# Reshaping a minibinder's interface with a chorismate mutase domain protein

The starting design was a helical minibinder of 91 residues, modelled against a chorismate mutase domain-containing protein from Methanosarcinaceae. All structures and binding effects here were computed, not measured, and may be mistaken.

Target sequence: MPTGMLETTREKIRLIDREIIELIEVRTNLAGEILSSKKEMGKPIIDEDQIQSVLDRASGLAVEKGLDVHSVHQIFEILIQMSIDKQNEYSGKSKY

Starting design: SEEEEEYRNTLDLLEFALELYQARHKRVVVMAKDPGMRPLARKMFKSSLAEVEELLEDVEELEGKFPGREAVKKLKKEVKELIEKIKEQLQ

The two are predicted to dock like this:
């Protein structure tokens, strides 16, 4: 069991980190559903307008929450790339 | 005292964990209503169940170290209630 306030705070952060990872998994796996819709509509995997929309919304939320906007923007660039990579992986496997 | 501080810090941590797991459960229940998300939701219910059962073990350990604490009794009951809710989703 944790015995000090510093140790307890570190454990709370570890619990938060698990929730962050879980949400990243959910977000990334939704890429498969987006890919199915894109195939029906004939749209490419990379949608520049949608990417910019996601980044703009993330930046707006960062301002609202008092977070460093540059850092949040970088985080979402990575999350977007993870989604693109997942869609590419699924597209390569879905041939059959 | 040092023992009482350990009790308060541990209780605070376990209550924090329960709050996070309760919020996750609410999200996963909503996800399960979408047929496309149902397989992922089921995976998440299973992982949540394992984590909340570990939480119960931690609460029981705290109860053993600090018997007769009403806050721990309440926490144990709430953790058990969440376990039952998750199990209902997996049936």
């Amino acid at each position: 069991m944790p015995t000090g306030m510093l140790e307890t705070t570190r454990e709370k952060i570890r619990l938060i980190d698990r929730e962050i990872i879980e949400l990243i998994e959910v977000r990334t796996n939704l890429a498969g559903e987006i890919l199915s819709s894109k195939k029906e509509m004939g749209k490419p995997i990379i949608d520049e307008d949608q990417i910019q929309s996601v980044l703009d919304r993330a930046s707006g939320l960062a301002v609202e929450k008092g977070l460093d906007v540059h850092s949040v923007h970088q985080i979402f660039e990575i999350l977007i790339q993870m989604s693109i990579d997942k869609q590419n992986e699924y597209s390569g496997k879905s041939k059959y | 005292s040092e023992e009482e501080e350990e009790y308060r810090n541990t209780l605070d941590l376990l209550e924090f964990a329960l709050e996070l797991y309760q919020a996750r459960h609410k999200r996963v229940v909503v996800m399960a209503k979408d047929p496309g998300m149902r397989p992922l939701a089921r995976k998440m219910f299973k992982s949540s169940l394992a984590e909340v059962e570990e939480l119960l073990e931690d609460v029981e350990e705290l109860e053993g170290k600090f018997p007769g604490r009403e806050a721990v009794k309440k926490l144990k009951k709430e953790v058990k209630e969440l376990i039952e809710k998750i199990k209902e989703q997996l049936q």

The binder's first two helices lay along a helical stretch of the target. From helix 1, L13, F16, A17 and L20 covered a patch around target K12, L15 and I16, flanked by salt bridges from D12 to target K12 and from R24 and R27 to target E19. Farther along, binder M31, M37, L40 and M44 gathered around target V26 and L30. This design was the first template, the best design so far on which each mutant was built.

## Helix 1 around target K12

The mutant E6H, F16K, L40V and K43G was computed to bind far more weakly than the template. Binder E6 had rested on target T3, F16 on target K12 and I16, and L40 on target E25 and V26, while K43 had paired with target E25. The mutant could not be placed reliably, so the cause remained open.

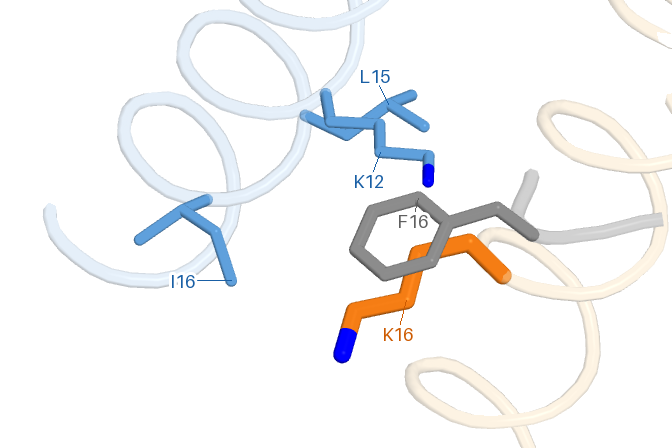
F16K beside target K12, L15 and I16, with the old side chain gray, the new one orange and target residues blue. Here and below, any dashes link polar atoms that lie close in one sampled model; a bond that most other predictions lack is treated as absent in the text.

Judged against the template, D12P with L13H conferred greatly diminished predicted binding. No dependable pose emerged. Proline cannot keep the salt bridge to target K12 and tends to break helices, while histidine is a more polar substitute for a leucine that had fitted against target P2, E11 and K12.

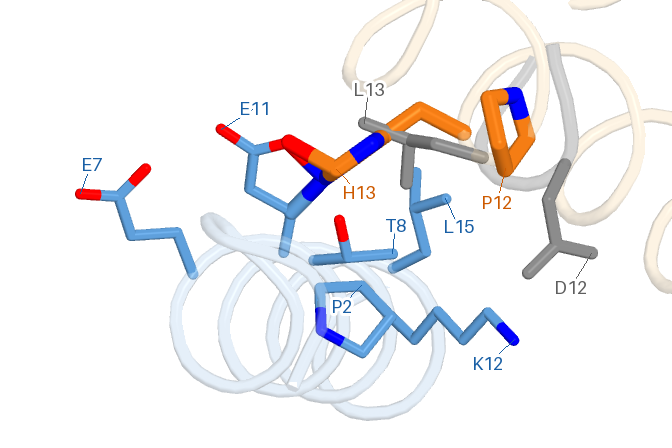
L13H and D12P near target P2, E11 and K12.

As a result of D12S and F16K, much predicted affinity was lost. The pose was again uncertain, but removing an acid and replacing an aromatic ring with lysine, both beside target K12, plausibly traded attraction and packing for repulsion.

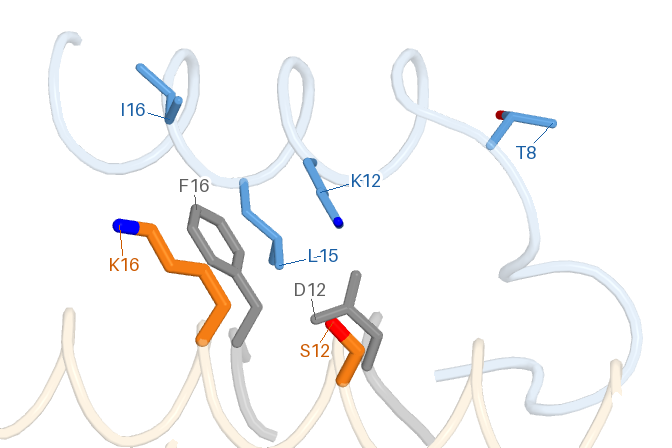
F16K and D12S near target K12, L15 and I16.

## The target's N-terminus and the flanks of the site

With E6M and L40M, the modelled interface was likely better than the template's. Binder M40, in helix 2, lay against target V26 and N29 instead of E25 and V26, perhaps helped by methionine's flexible reach. Binder M6 only grazed target P2 and T3. Elsewhere, binder T10 lost a hydrogen bond to the target backbone, but D34 no longer crowded the like-charged target E33. Both mutations entered the template.

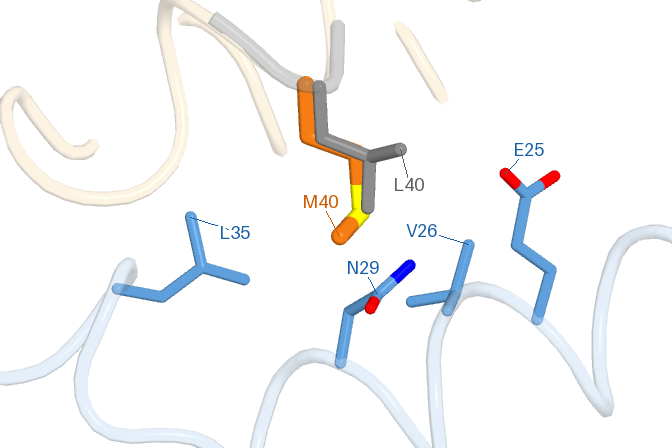
L40M beside target E25, V26 and N29.

For M6Y, N9L and R27N, the computation gave weaker binding. Binder L9 settled onto target G4 and M5, but Y6 found no lasting partner and N27 gave up the salt bridge to target E19. Helix 2 also lost its hold on target M1.

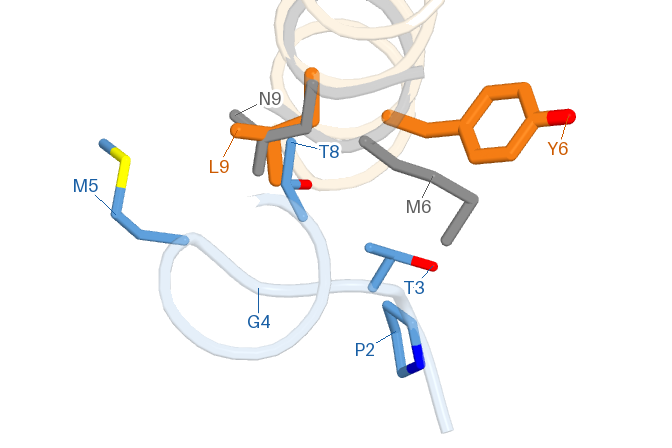
N9L and M6Y near target P2, T3, G4 and M5.

Compared with the template, D12L, A17I and K65M conferred much poorer predicted binding. Binder D12 had paired with target K12, A17 had brushed target L15, and K65 had leaned on target M1. Without a trustworthy pose, lost charge pairing and crowding by isoleucine were only possible explanations.

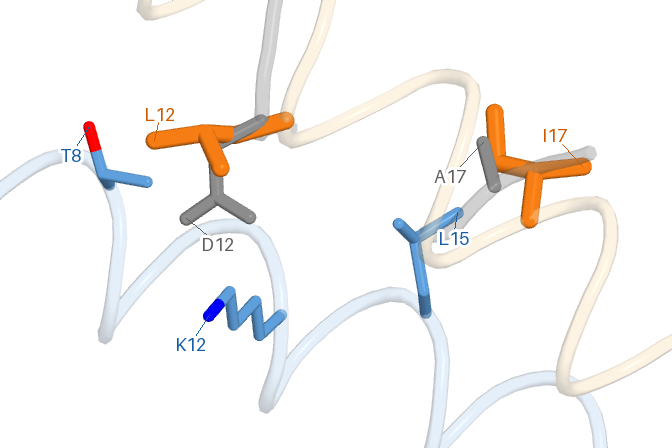
A17I and D12L near target T8, K12 and L15.

Predicted affinity fell with N9F and R24N. The new ring covered target G4 and M5, which asparagine had only skimmed, but binder N24 was too short and neutral to keep the salt bridge to target E19. Binder M31 also left target V26. These losses may have outweighed the added packing.

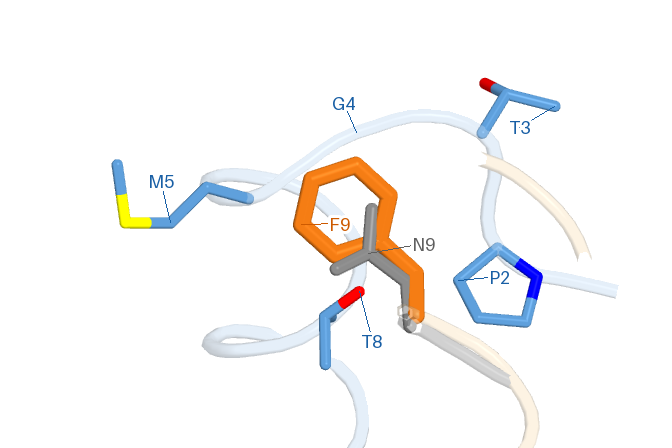
N9F beside target G4, M5 and T8.

The interface modelled for T10S, D34N and K65R was likely better than the template's. Binder S10 and R65 both lost steady contact with target M1, so the contacts offered little explanation. In the binder's loop, N34 lightly touched target E33, where a neutral amide may be more welcome than an acid. All three mutations were carried forward.

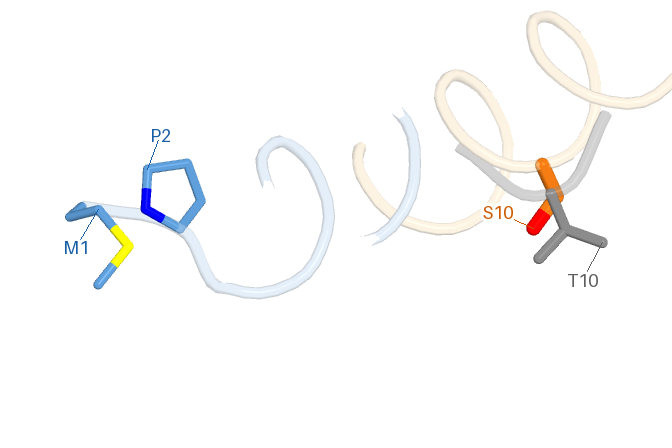
T10S beside target M1 and P2.

## The charged middle and its neighbours

N9L, E15Q and E51L together were computed to weaken binding. Binder E51 had formed a salt bridge with target R18, despite lying near target E19 and E22; leucine kept only packing against that arginine. Binder L9 met target G4 and M5 and Q15 had no steady partner, while L20, R27 and M31 lost packing on target I16, L23 and V26, respectively.

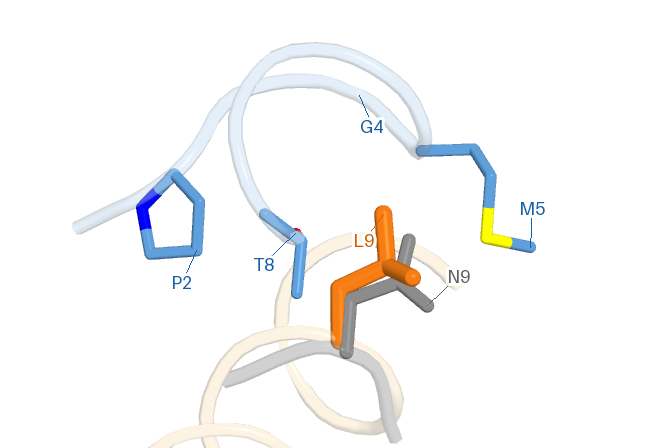
N9L near target G4, M5 and T8.

Relative to the template, E51L, D58K and G64E conferred diminished predicted binding. Binder positions 58 and 64 made no stable target contact before or after. The salt bridge to target R18 went again, along with some packing on target L23 and V26, and a new hydrogen bond from binder S47 to target E22 apparently did not compensate.

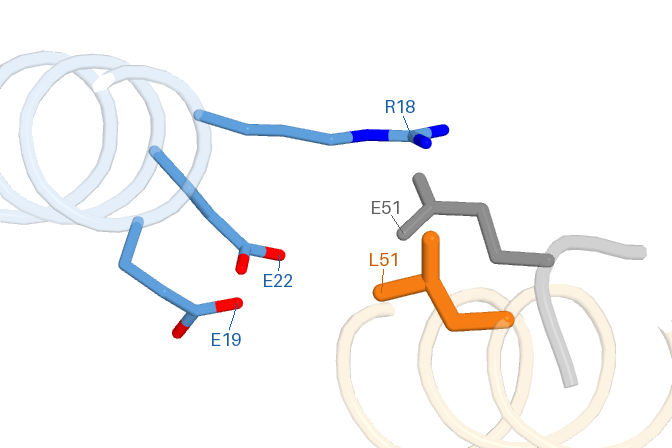
E51L among target R18, E19 and E22.

R27N, G36Y, M40N and M44Q cost a great deal of predicted affinity. Binder Y36 gained packing on target E33, but N27 let go of target E19 and L23, and N40 and Q44 scarcely reached target V26. Replacing both methionines with amides probably left that hydrophobic valine poorly covered.

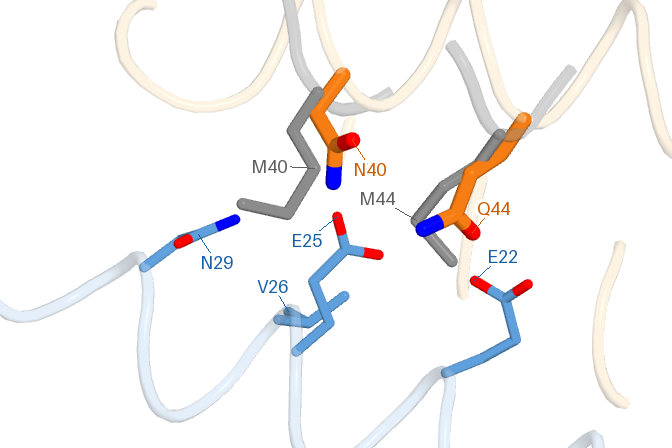
M40N and M44Q near target E22, V26 and N29.

With just N9L and E51L, the modelled interface was likely worse than the template's. Binder L9 again reached target G4 and M5, while the salt bridge to target R18 and some packing on target I16, L23 and V26 disappeared. The recurring pattern cast suspicion on E51L, although it had not been tried alone.

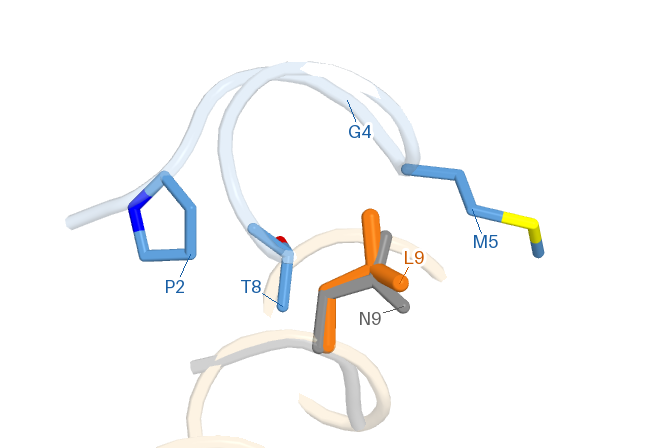
N9L near target P2, G4 and M5.

Computed binding was far weaker for R24P with M31R. Binder R24 had bridged target E19 and E22, and M31 had covered target V26; neither replacement held a contact. Binder R27 also disengaged, and K26 took over the two target acids, suggesting that helix 1 had shifted, possibly distorted by proline.

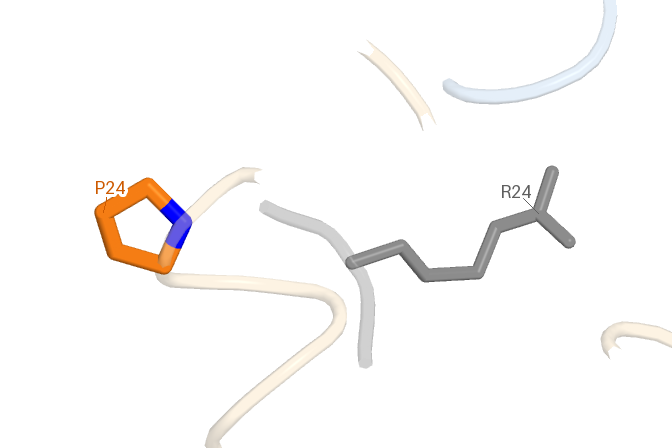
R24P, with the old binder laid onto the new pose and no target residue close enough to draw.

Set against the template, D12S, E51L, V52T and G64K conferred sharply reduced predicted binding. Binder S12 kept a hydrogen bond to target K12 and L51 lay against target R18, but two salt bridges were gone, as was some packing along helix 1. Binder T52 and K64 had no steady target partners.

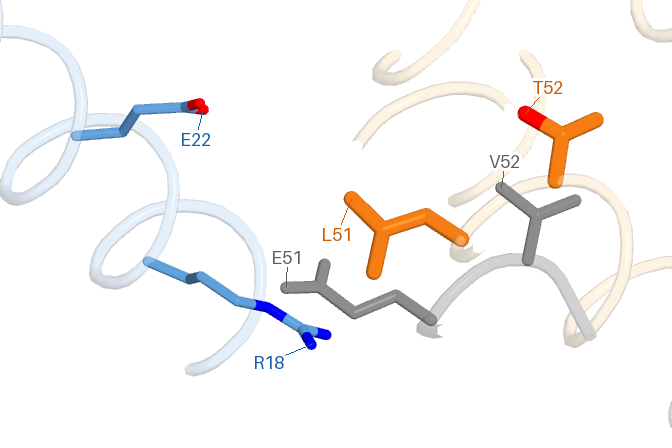
E51L and V52T near target R18 and E22.

## Around target V26 and back along helix 1

Through R27F and K43T, much predicted affinity was lost. Binder F27 lay against target L23 and V26 but could not pair with target E19, and T43 no longer reached target E25. Extra hydrophobic contact seemed a poor exchange for two salt bridges.

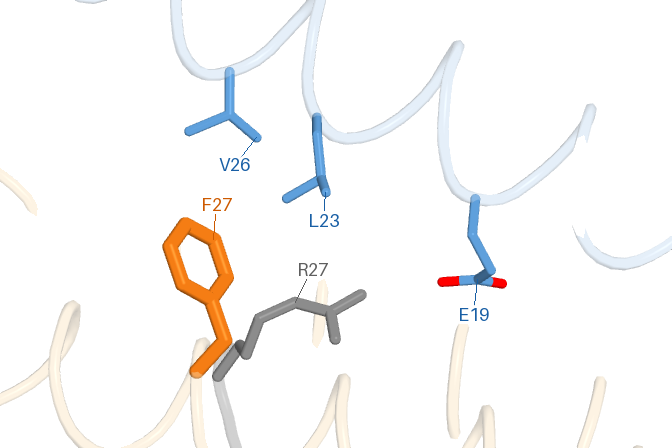
R27F beside target E19, L23 and V26.

For E5D, D12E and M37F, the modelled interface was likely far worse than the template's. The contacts did not explain this: binder E12 still paired with target K12, F37 still rested on target L30, and position 5 remained unengaged.

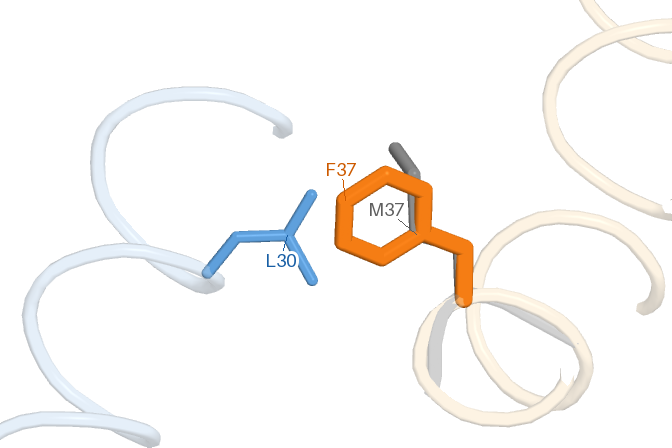
M37F beside target L30, with the old binder laid onto the new pose.

D12S, M44K and E60D left computed binding about unaltered, and the template stayed. Binder K44 exchanged packing on target V26 for salt bridges to target E22 and E25, but K43 lost its own bridge to the latter. Binder S12 held target K12 by only a hydrogen bond, and D60 made no steady contact. Gains and losses may have cancelled.

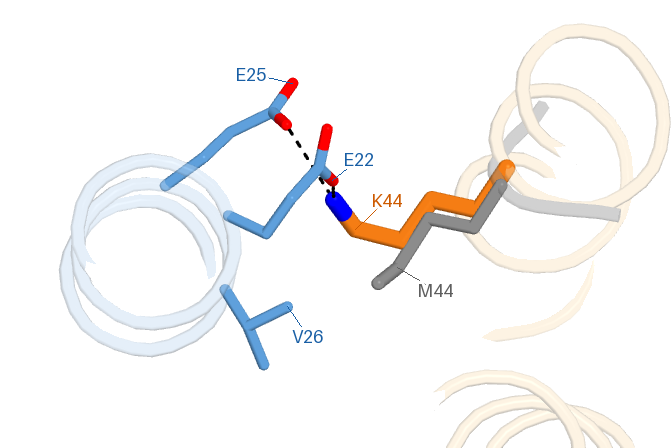
M44K among target E22, E25 and V26.

Judged against the template, N9Y, D12E, R27K and K43V conferred far weaker predicted binding. Binder Y9 spread over target G4, M5 and T8, and E12 kept the bridge to target K12. However, binder V43 lost target E25, and K27 lost target E19 and L23, suggesting that positive charge alone could not replace arginine's reach and shape.

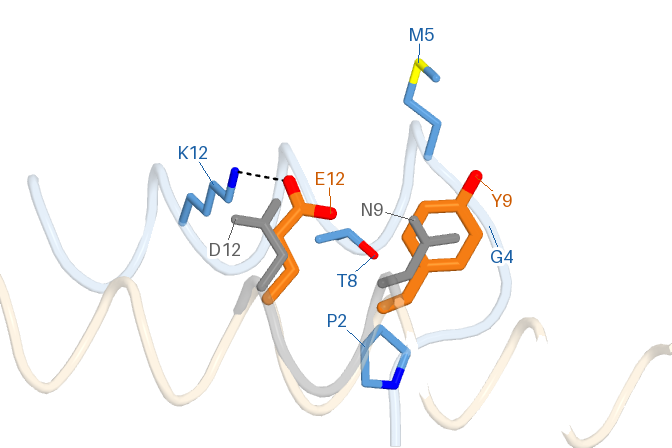
N9Y and D12E near target G4, M5, T8 and K12.

As a result of N9L, L14Y, M44S and Q89M, predicted affinity was gained. Binder L9 nestled against target G4 and M5, Y14 grazed target M1 and P2, and S44 swapped packing on target V26 for a hydrogen bond to target E22. Binder M89, in helix 3, stayed off the interface. Elsewhere, binder M6 reached target M1 and Y21 hydrogen-bonded to target R18. No single mutation could be credited, but unlike earlier N9L mutants, this one kept both binder R27 and E51. All four mutations entered the template.

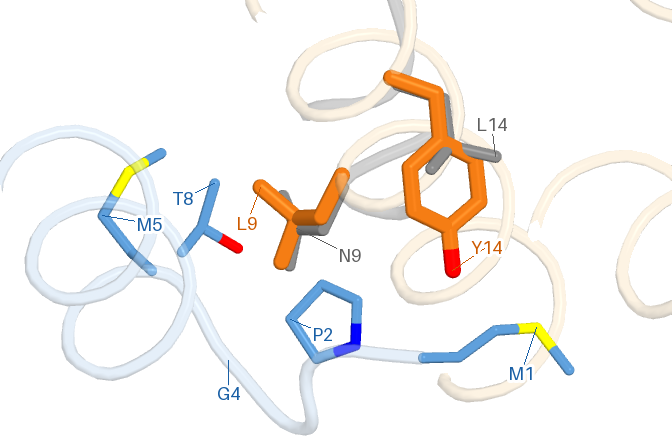
N9L and L14Y near target M1, P2, G4 and M5.

## The whole interface

That mutant was the best overall, with far better predicted binding than the starting design. It carried E6M, N9L, T10S, L14Y, D34N, L40M, M44S, K65R and Q89M.

Final design: SEEEEMYRLSLDLYEFALELYQARHKRVVVMAKNPGMRPMARKSFKSSLAEVEELLEDVEELEGRFPGREAVKKLKKEVKELIEKIKEMLQ

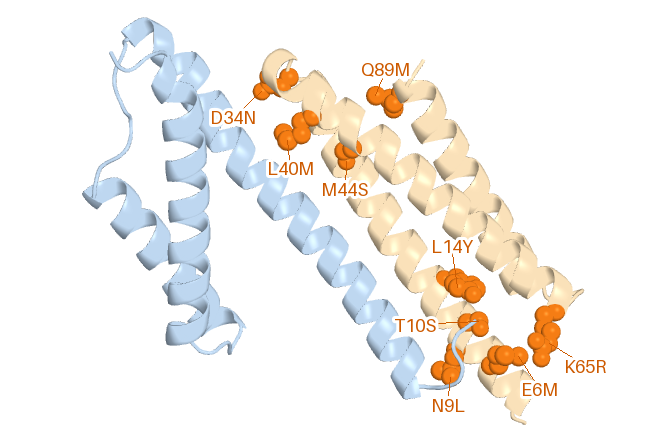
The final complex, with the target pale blue, the binder pale orange and side chains that differ from the start as orange spheres.

Because mutations always came in groups, preferences at single positions were inferences. The predictions favored a hydrophobic strip of binder L13, F16, A17 and L20 around target K12, L15 and I16, with methionines at binder 31, 37 and 40 over target V26, N29 and L30. Around these they favored complementary charges: binder R24 and R27 for target E19, K43 for target E25, E51 for target R18, and D12 for target K12.

There was more freedom at binder 44, where serine or lysine could engage target E22, and at the edges, where binder M6, L9 and a neutral N34 accompanied gains. The predictions disfavored mutants with proline in helix 1, lysine at binder 16, or added packing bought at the price of a salt bridge. Even the conservative D12E and R27K appeared only in mutants expected to bind far more weakly.